Scientist: The target is NH(3)-dependent NAD(+) synthetase from Pseudomonas, possibly just one domain: MQAVQREIAQQLKVQAPFKDQAALEAEVARRVAFIQDCLRNSGLKTLVLGISGGVDSLTAGLLAQRAVQELRASTGDEAYRFIAVRLPYETQFDEHDAQASVDFIEPDERHTVNIGPAVKALANEVAAFEGKAAASRDFVLGNTKARMRMVAQYTIAGAAGGLVIGTDHAAEAVISTPLH

The starting design is a 65-residue minibinder: MEREVANQLFAALIDALKKSNGKNKEDLKWLFLLLFLWIQYFRNSDDPEDRKLGREFDKELFRLL

Backbone model:
């Protein structure tokens, strides 16, 4: 892979990196503008995103922070802000990547909300249903964790008067609005 | 064929990222966004080999952080 990439890059230094760069820059600008339009149309000024340590959440965080920084600059309104939230289940093996992502994004605010206690409490209250279906305990618990992370994000957004960015839609810059 | 163009663009953007030398963090964020958009086409492809290539690009990009 790297040897092939280096050979190709040498062949392309004369030709390639600028052919599509303008299109890529326009797409970044379009995604930033979409986020800004969502904020303006909602009347809300805060974005909330869960940072999982993957490229999708990192990219969404960079877009979100750029969107609010540009709105502050163009409007003079300092209330436009971005909140990045790490949502570990106790200790996670990829937690270092989530912290590195937040450090790189440099969000206006950063928080850590451990979902472990809430997930464990729910699992205990519904223990009577364990084993009724073919799905394993680990599969069901994994889905509960994912849903609890969304509950945490929507709770933070509700308290802060903000919009949650959906990580499944981060590549397309789609924002999920909390139900009211 | 689109793999060859994407490999070429990815290599050029990685080279630009390395040349920025970490001194201009806003430039790094911008270059990262450009690289991610290019990777996205591979990650969202119907072709399993494209999706595999996109995952390899993700790893390489994160290694540079």
């Amino acid at each position: 892979m790297q040897a092939v990439q280096r050979e190709i890059a040498q062949q392309l230094k004369v030709q390639a990196p600028f052919k599509d760069q303008a299109a890529l820059e326009a797409e970044v600008a379009r995604r930033v503008a979409f986020i800004q339009d969502c904020l303006r149309n909602s009347g809300l000024k805060t974005l909330v995103l869960g940072i999982s340590g993957g490229v999708d959440s990192l990219t969404a965080g960079l877009l979100a922070q750029r969107a609010v920084q540009e709105l502050r600059a163009s409007t003079g309104d300092e209330a436009y802000r971005f909140i990045a939230v790490r949502l570990p289940y106790e200790t996670q093996f990829d937690e270092h990547d989530a912290q590195a992502s937040v450090d790189f994004i440099e969000p206006d605010e950063r928080h850590t909300v451990n979902i472990g206690p809430a997930v464990k409490a729910l699992a205990n209250e519904v223990a009577a249903f364990e084993g009724k279906a073919a799905a394993s305990r680990d599969f069901v618990l994994g889905n509960t964790k994912a849903r609890m992370r969304m509950v945490a994000q929507y709770t933070i957004a509700g308290a802060a008067g903000g919009l949650v960015i959906g990580t499944d839609h981060a590549a397309e810059a789609v924002i999920s609005t909390p139900l009211h | 064929m689109e793999r060859e163009v994407a490999n070429q663009l990815f290599a050029a953007l990685i080279d630009a990222l390395k040349k920025s030398n970490g001194k201009n963090k806003e430039d790094l964020k911008w270059l990262f966004l450009l690289l991610f958009l290019w990777i996205q086409y591979f990650r969202n492809s119907d072709d399993p080999e494209d999706r595999k290539l996109g995952r390899e690009f993700d790893k390489e990009l994160f290694r540079l952080l």

Where do they meet?

Colleague: Mostly along the binder's second helix, with help from its third. The target offers hydrophobic side chains, including L24, V28, V55, L58, L62 and F104, bordered by charged R31, D56 and E106. Every structure and outcome here is predicted from modelled interfaces, not measured.

Scientist: The first trial makes A12→I, E26→N and L34→G in the binder. Is that harmful or helpful to the complex?

Colleague: Harmful, by prediction, and no reliable placement emerges. Binder L34 lay against target L24 and E25. Glycine removes that side chain and tends to destabilize helices, making it a plausible culprit, though the swaps aren't tested separately.

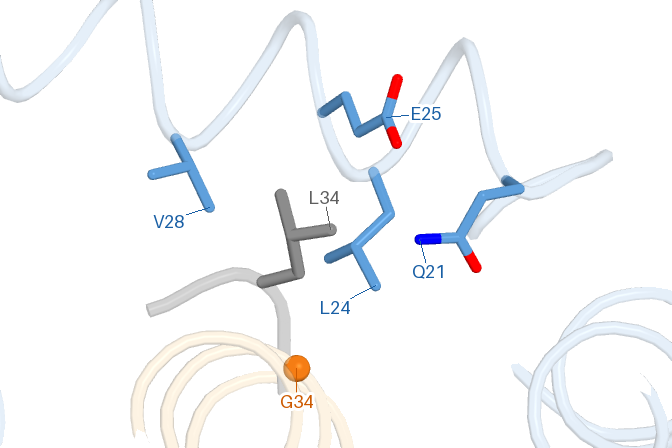
Binder L34→G near target L24, E25 and V28, with the old side chain gray, the new orange and target residues blue. These views use one predicted model apiece and draw its polar contacts as dashes; the discussion ignores those that don't recur across predictions.

Scientist: Do F32→Y, Q40→R and L65→F make a better binder?

Colleague: No, a worse one is predicted. Binder Y32 hydrogen-bonds to target T59 and the V55 backbone. Binder R40 trades a hydrogen bond to target R31 for a salt bridge with D56, while binder R43 loses its own bridge there. The new polar contacts may simply displace useful ones.

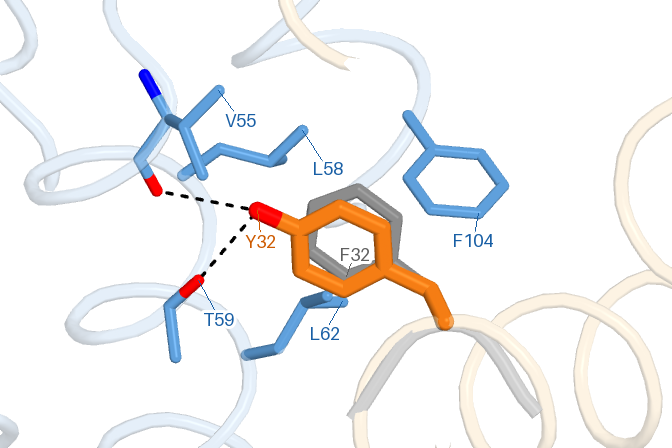
Binder F32→Y among target V55, L58, T59, L62 and F104.

Scientist: Do K23→R, L53→F and D58→K make it a weaker binder?

Colleague: No, predicted binding is essentially unchanged, so the starting design stays. Binder positions 23 and 53 make no lasting contact before or after, and position 58 touches target V55 with either charge.

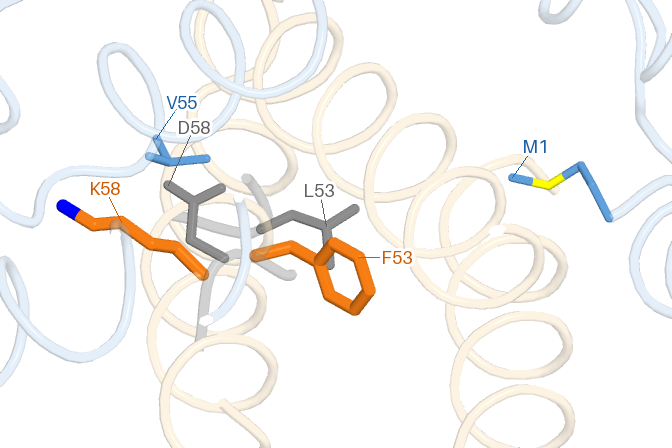
Binder D58→K and L53→F, with target M1 and V55.

Scientist: Tell me if D58→E with L65→T compromises binding.

Colleague: No, modelled binding is intact, though no better. Binder E58 still meets target V55, while T65 gives up the leucine's contact with target F104. The binder resettles, bringing its L37 and Y41 against target F18, which may compensate.

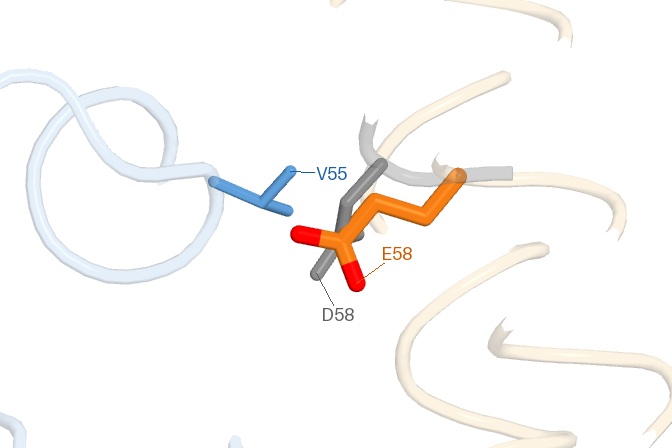
Binder D58→E beside target V55.

Scientist: Do L9→I, E26→D and R43→E give better affinity than the running best has?

Colleague: No, poorer predicted affinity. Binder R43 formed a salt bridge with target D56, and glutamate puts two negative charges together instead. That repulsion is the likeliest explanation, since binder I9 and D26 hold no contact with the target.

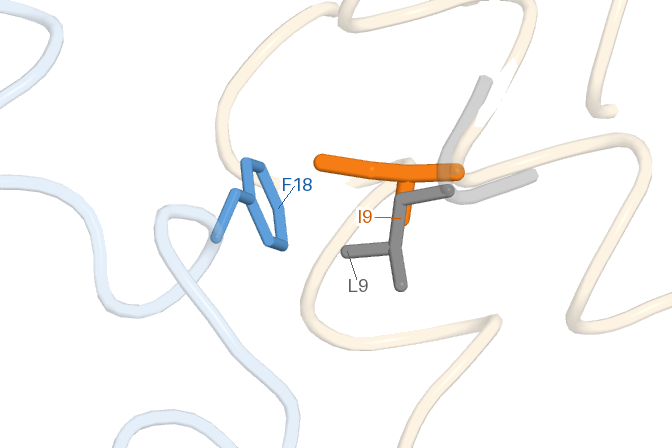
Binder L9→I near target F18, with the old binder overlaid on the new pose.

Scientist: Are K29→D and L33→H harmful or helpful?

Colleague: Very harmful in the prediction, which leaves the binder's position uncertain. Binder K29 rested on target L62 and F104 and paired with E106, which aspartate would repel. Binder L33 sat among target V28, L62 and L63, a greasy spot for polar histidine. Either could be responsible.

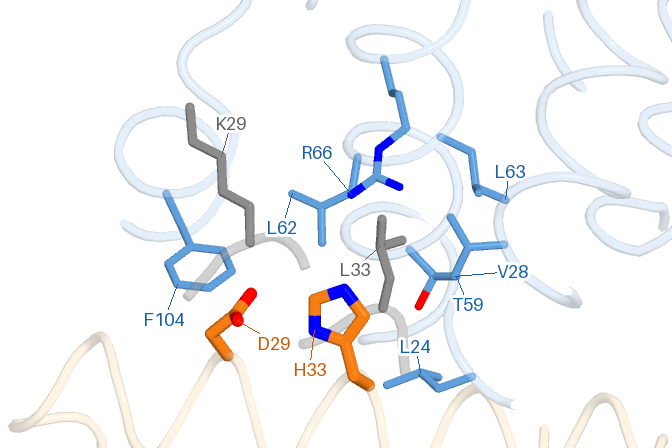
Binder L33→H and K29→D near target V28, L62, L63 and F104.

Scientist: Do E26→S and L34→F make a better binder?

Colleague: Yes, they're predicted to, and this becomes the running best. Binder F34 keeps the leucine's contacts with target L24 and E25 and extends to Q21 and V28. Serine removes a negative charge near target E106. Both could help, although removing that charge with asparagine didn't rescue the first trial.

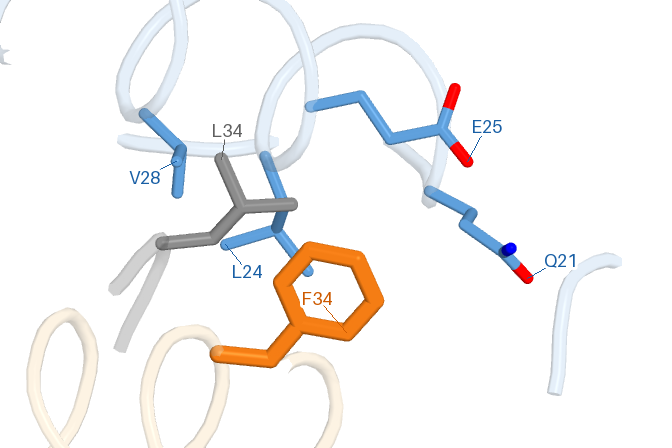
Binder L34→F against target Q21, L24, E25 and V28.

Scientist: Do F32→L and F36→I make that design a weaker binder?

Colleague: Yes, far weaker as computed, with no trustworthy docking. Binder F32 spanned target V55, L58, T59, L62 and F104, while F36 covered V55, D56 and T59. Shrinking both together may leave too little to fill that surface, and isoleucine's branching may fit poorly.

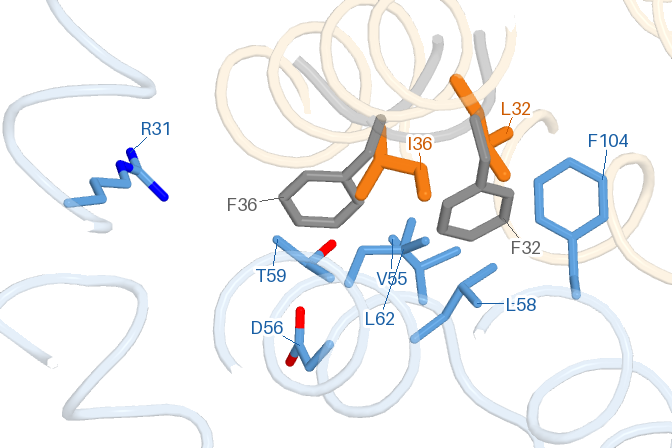
Binder F36→I and F32→L near target V55, D56, L58, T59, L62 and F104.

Scientist: Tell me if L13→V, K29→H and W30→L compromise binding.

Colleague: Yes, predicted binding suffers. Binder H29 hydrogen-bonds to the target's F104 backbone but loses the salt bridge with E106. Binder L30 keeps target V28 but misses E25 and R66, which tryptophan reached. Those losses apparently outweigh the gains, including binder V13 touching target I8.

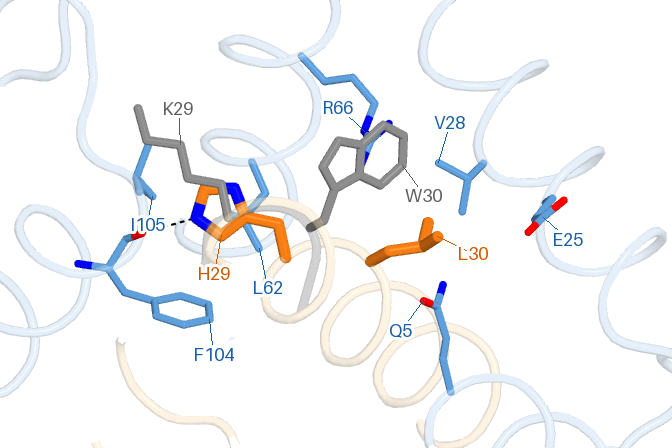
Binder K29→H and W30→L near target E25, V28, L62, R66 and F104.

Scientist: Do L33→R and F62→V give better affinity than the running best has?

Colleague: No, much poorer affinity is expected, and the complex has no dependable arrangement. Arginine brings charge to the hydrophobic patch around target V28, L62 and L63. Binder F62 lay across target G53, G54, V55, L58 and D97, a stretch valine is probably too short to cover.

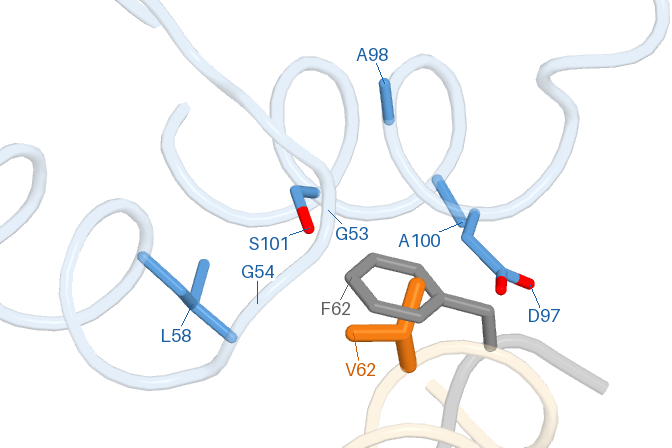
Binder F62→V near target G53, G54, L58 and D97.

Scientist: Are L33→F and L65→V harmful or helpful?

Colleague: Strongly harmful, the prediction says. Binder F33 keeps the leucine's partners and adds target T59, but the binder moves, and its F34 loses target Q21 and E25. Binder V65 leaves target F104 for L58 and A100. The ring may be too bulky, though valine could share the blame.

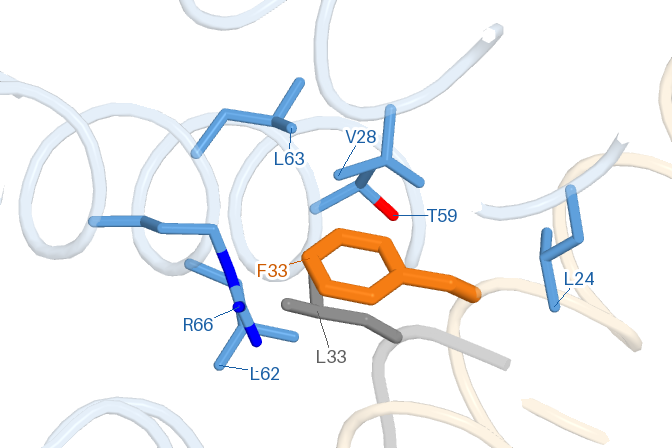
Binder L33→F among target V28, T59, L62 and L63.

Scientist: Do A12→S, L28→R and F36→L make a better binder?

Colleague: Yes, by prediction, and all three carry forward. Binder L36 keeps target V55 and T59 and exchanges D56 for L58, a more natural partner for a nonpolar side chain. Binder R28 still leans on target F104, and S12 stays clear. The binder's I39 and Q40 now reach target V55, while its F32 loses V55, L58 and L62. So position 36 needs no ring, but no single swap earns the credit.

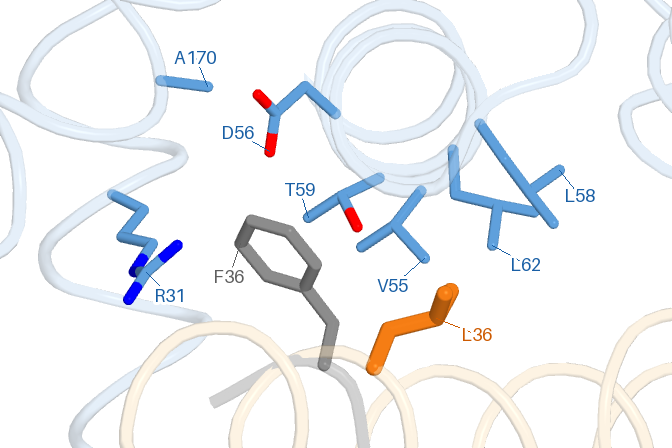
Binder F36→L near target V55, D56, L58 and T59.

Scientist: Do V5→E and F62→Y make it a weaker binder?

Colleague: Yes, weaker in the modelling. Binder E5 doesn't engage the target. Binder Y62 hydrogen-bonds to target S101 and the G53 and G54 backbone but loses L58, and binder Q40 lets go of target V55 and D56. As with tyrosine at 32, the added hydrogen bonds may not repay the rearrangement.

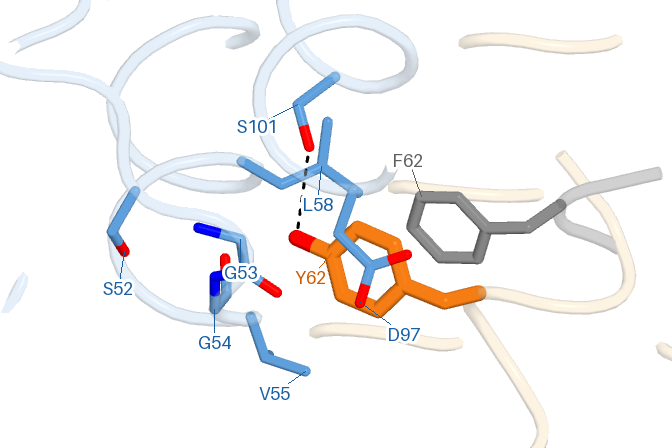
Binder F62→Y near target G53, G54, V55, L58, D97 and S101.

Scientist: Tell me if R43→H with L65→V compromises binding.

Colleague: Yes, predicted binding is badly compromised. Binder H43, shorter and mostly uncharged, loses the salt bridge to target D56. Binder V65 keeps target A100 and F104 but drops L58 and S101. Both swaps echo earlier setbacks, so I can't separate them.

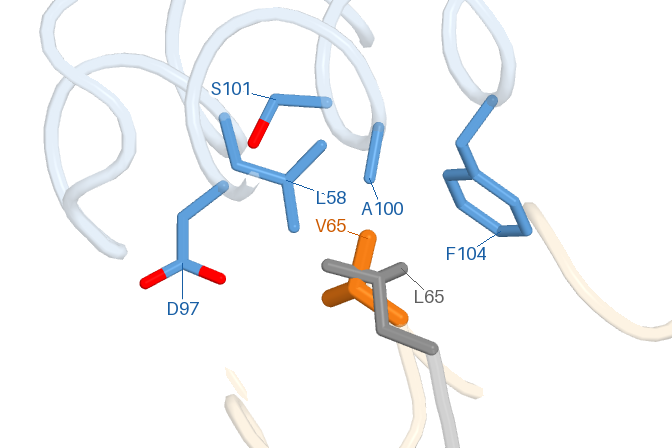
Binder L65→V near target L58, A100, S101 and F104.

Scientist: Do I14→V, F32→M and F34→H give better affinity than the running best has?

Colleague: No, about equal predicted affinity, so they aren't kept. Binder F32 was touching only target F104, and flexible methionine also reaches L58 and L62. Binder H34 meets target L24 just as phenylalanine did here, and V14 stays off the interface. Both positions seem to have some latitude.

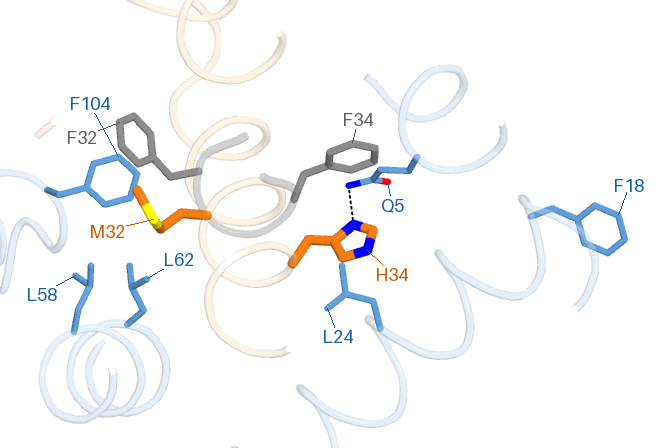
Binder F32→M and F34→H near target L24, L58, L62 and F104.

Scientist: Are W38→I and D58→K harmful or helpful?

Colleague: Very helpful, as predicted, giving a new running best. Binder W38 lay against target A16, P17 and F18, whereas the smaller isoleucine meets L24. Binder L9 now reaches target D20 and L24, and binder F32 regains target L58, suggesting closer seating. Binder K58 still touches target V55. That swap appeared in a neutral trial earlier, which points toward I38 without isolating it.

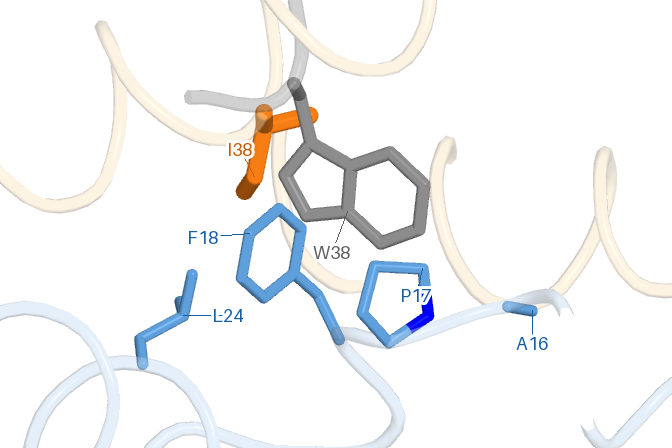
Binder W38→I near target A16, P17, F18 and L24.

Scientist: Which design is best overall?

Colleague: That last one, predicted to bind far better than the start, with a confidently modelled interface. It carries A12→S, E26→S, L28→R, L34→F, F36→L, W38→I and D58→K: MEREVANQLFASLIDALKKSNGKNKSDRKWLFLFLLLIIQYFRNSDDPEDRKLGREFKKELFRLL

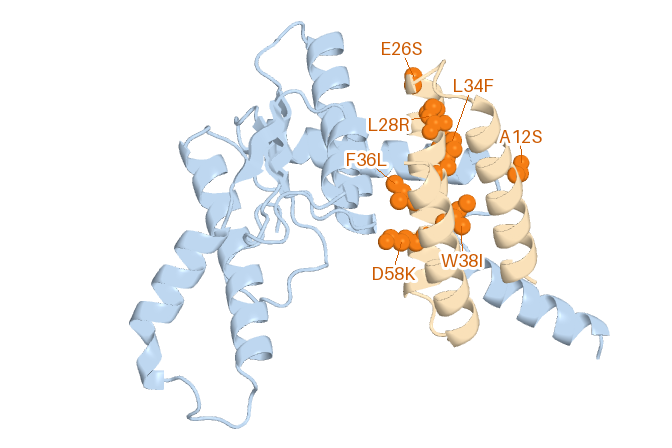
The final complex, with the target pale blue, the binder pale orange and side chains that differ from the start as orange spheres.

Scientist: What does this target want from a binder?

Colleague: The predictions favor a hydrophobic helix face with carefully sized side chains. That means leucine at binder 33 against target V28, L62 and L63, leucine at 36 against target V55, L58 and T59, and a ring at 34 with compact isoleucine at 38 around target L24. They also favor binder W30 by target V28 and R66, phenylalanine or methionine at 32, and binder F62 and L65 around target L58.

At the edges, they favor long positive side chains, with binder K25 and K29 pairing with target E106 and binder R43 with target D56, while binder Q40 hydrogen-bonds to target R31 and D56.

Since the swaps came in groups, the warnings are inferences. The predictions argue against acids or histidine at binder 29 and 43, polar or bulky residues at 33, glycine at 34, shrinking 32 and 36 together, valine at 62 or 65, and tyrosine at 32 or 62, even when it adds hydrogen bonds.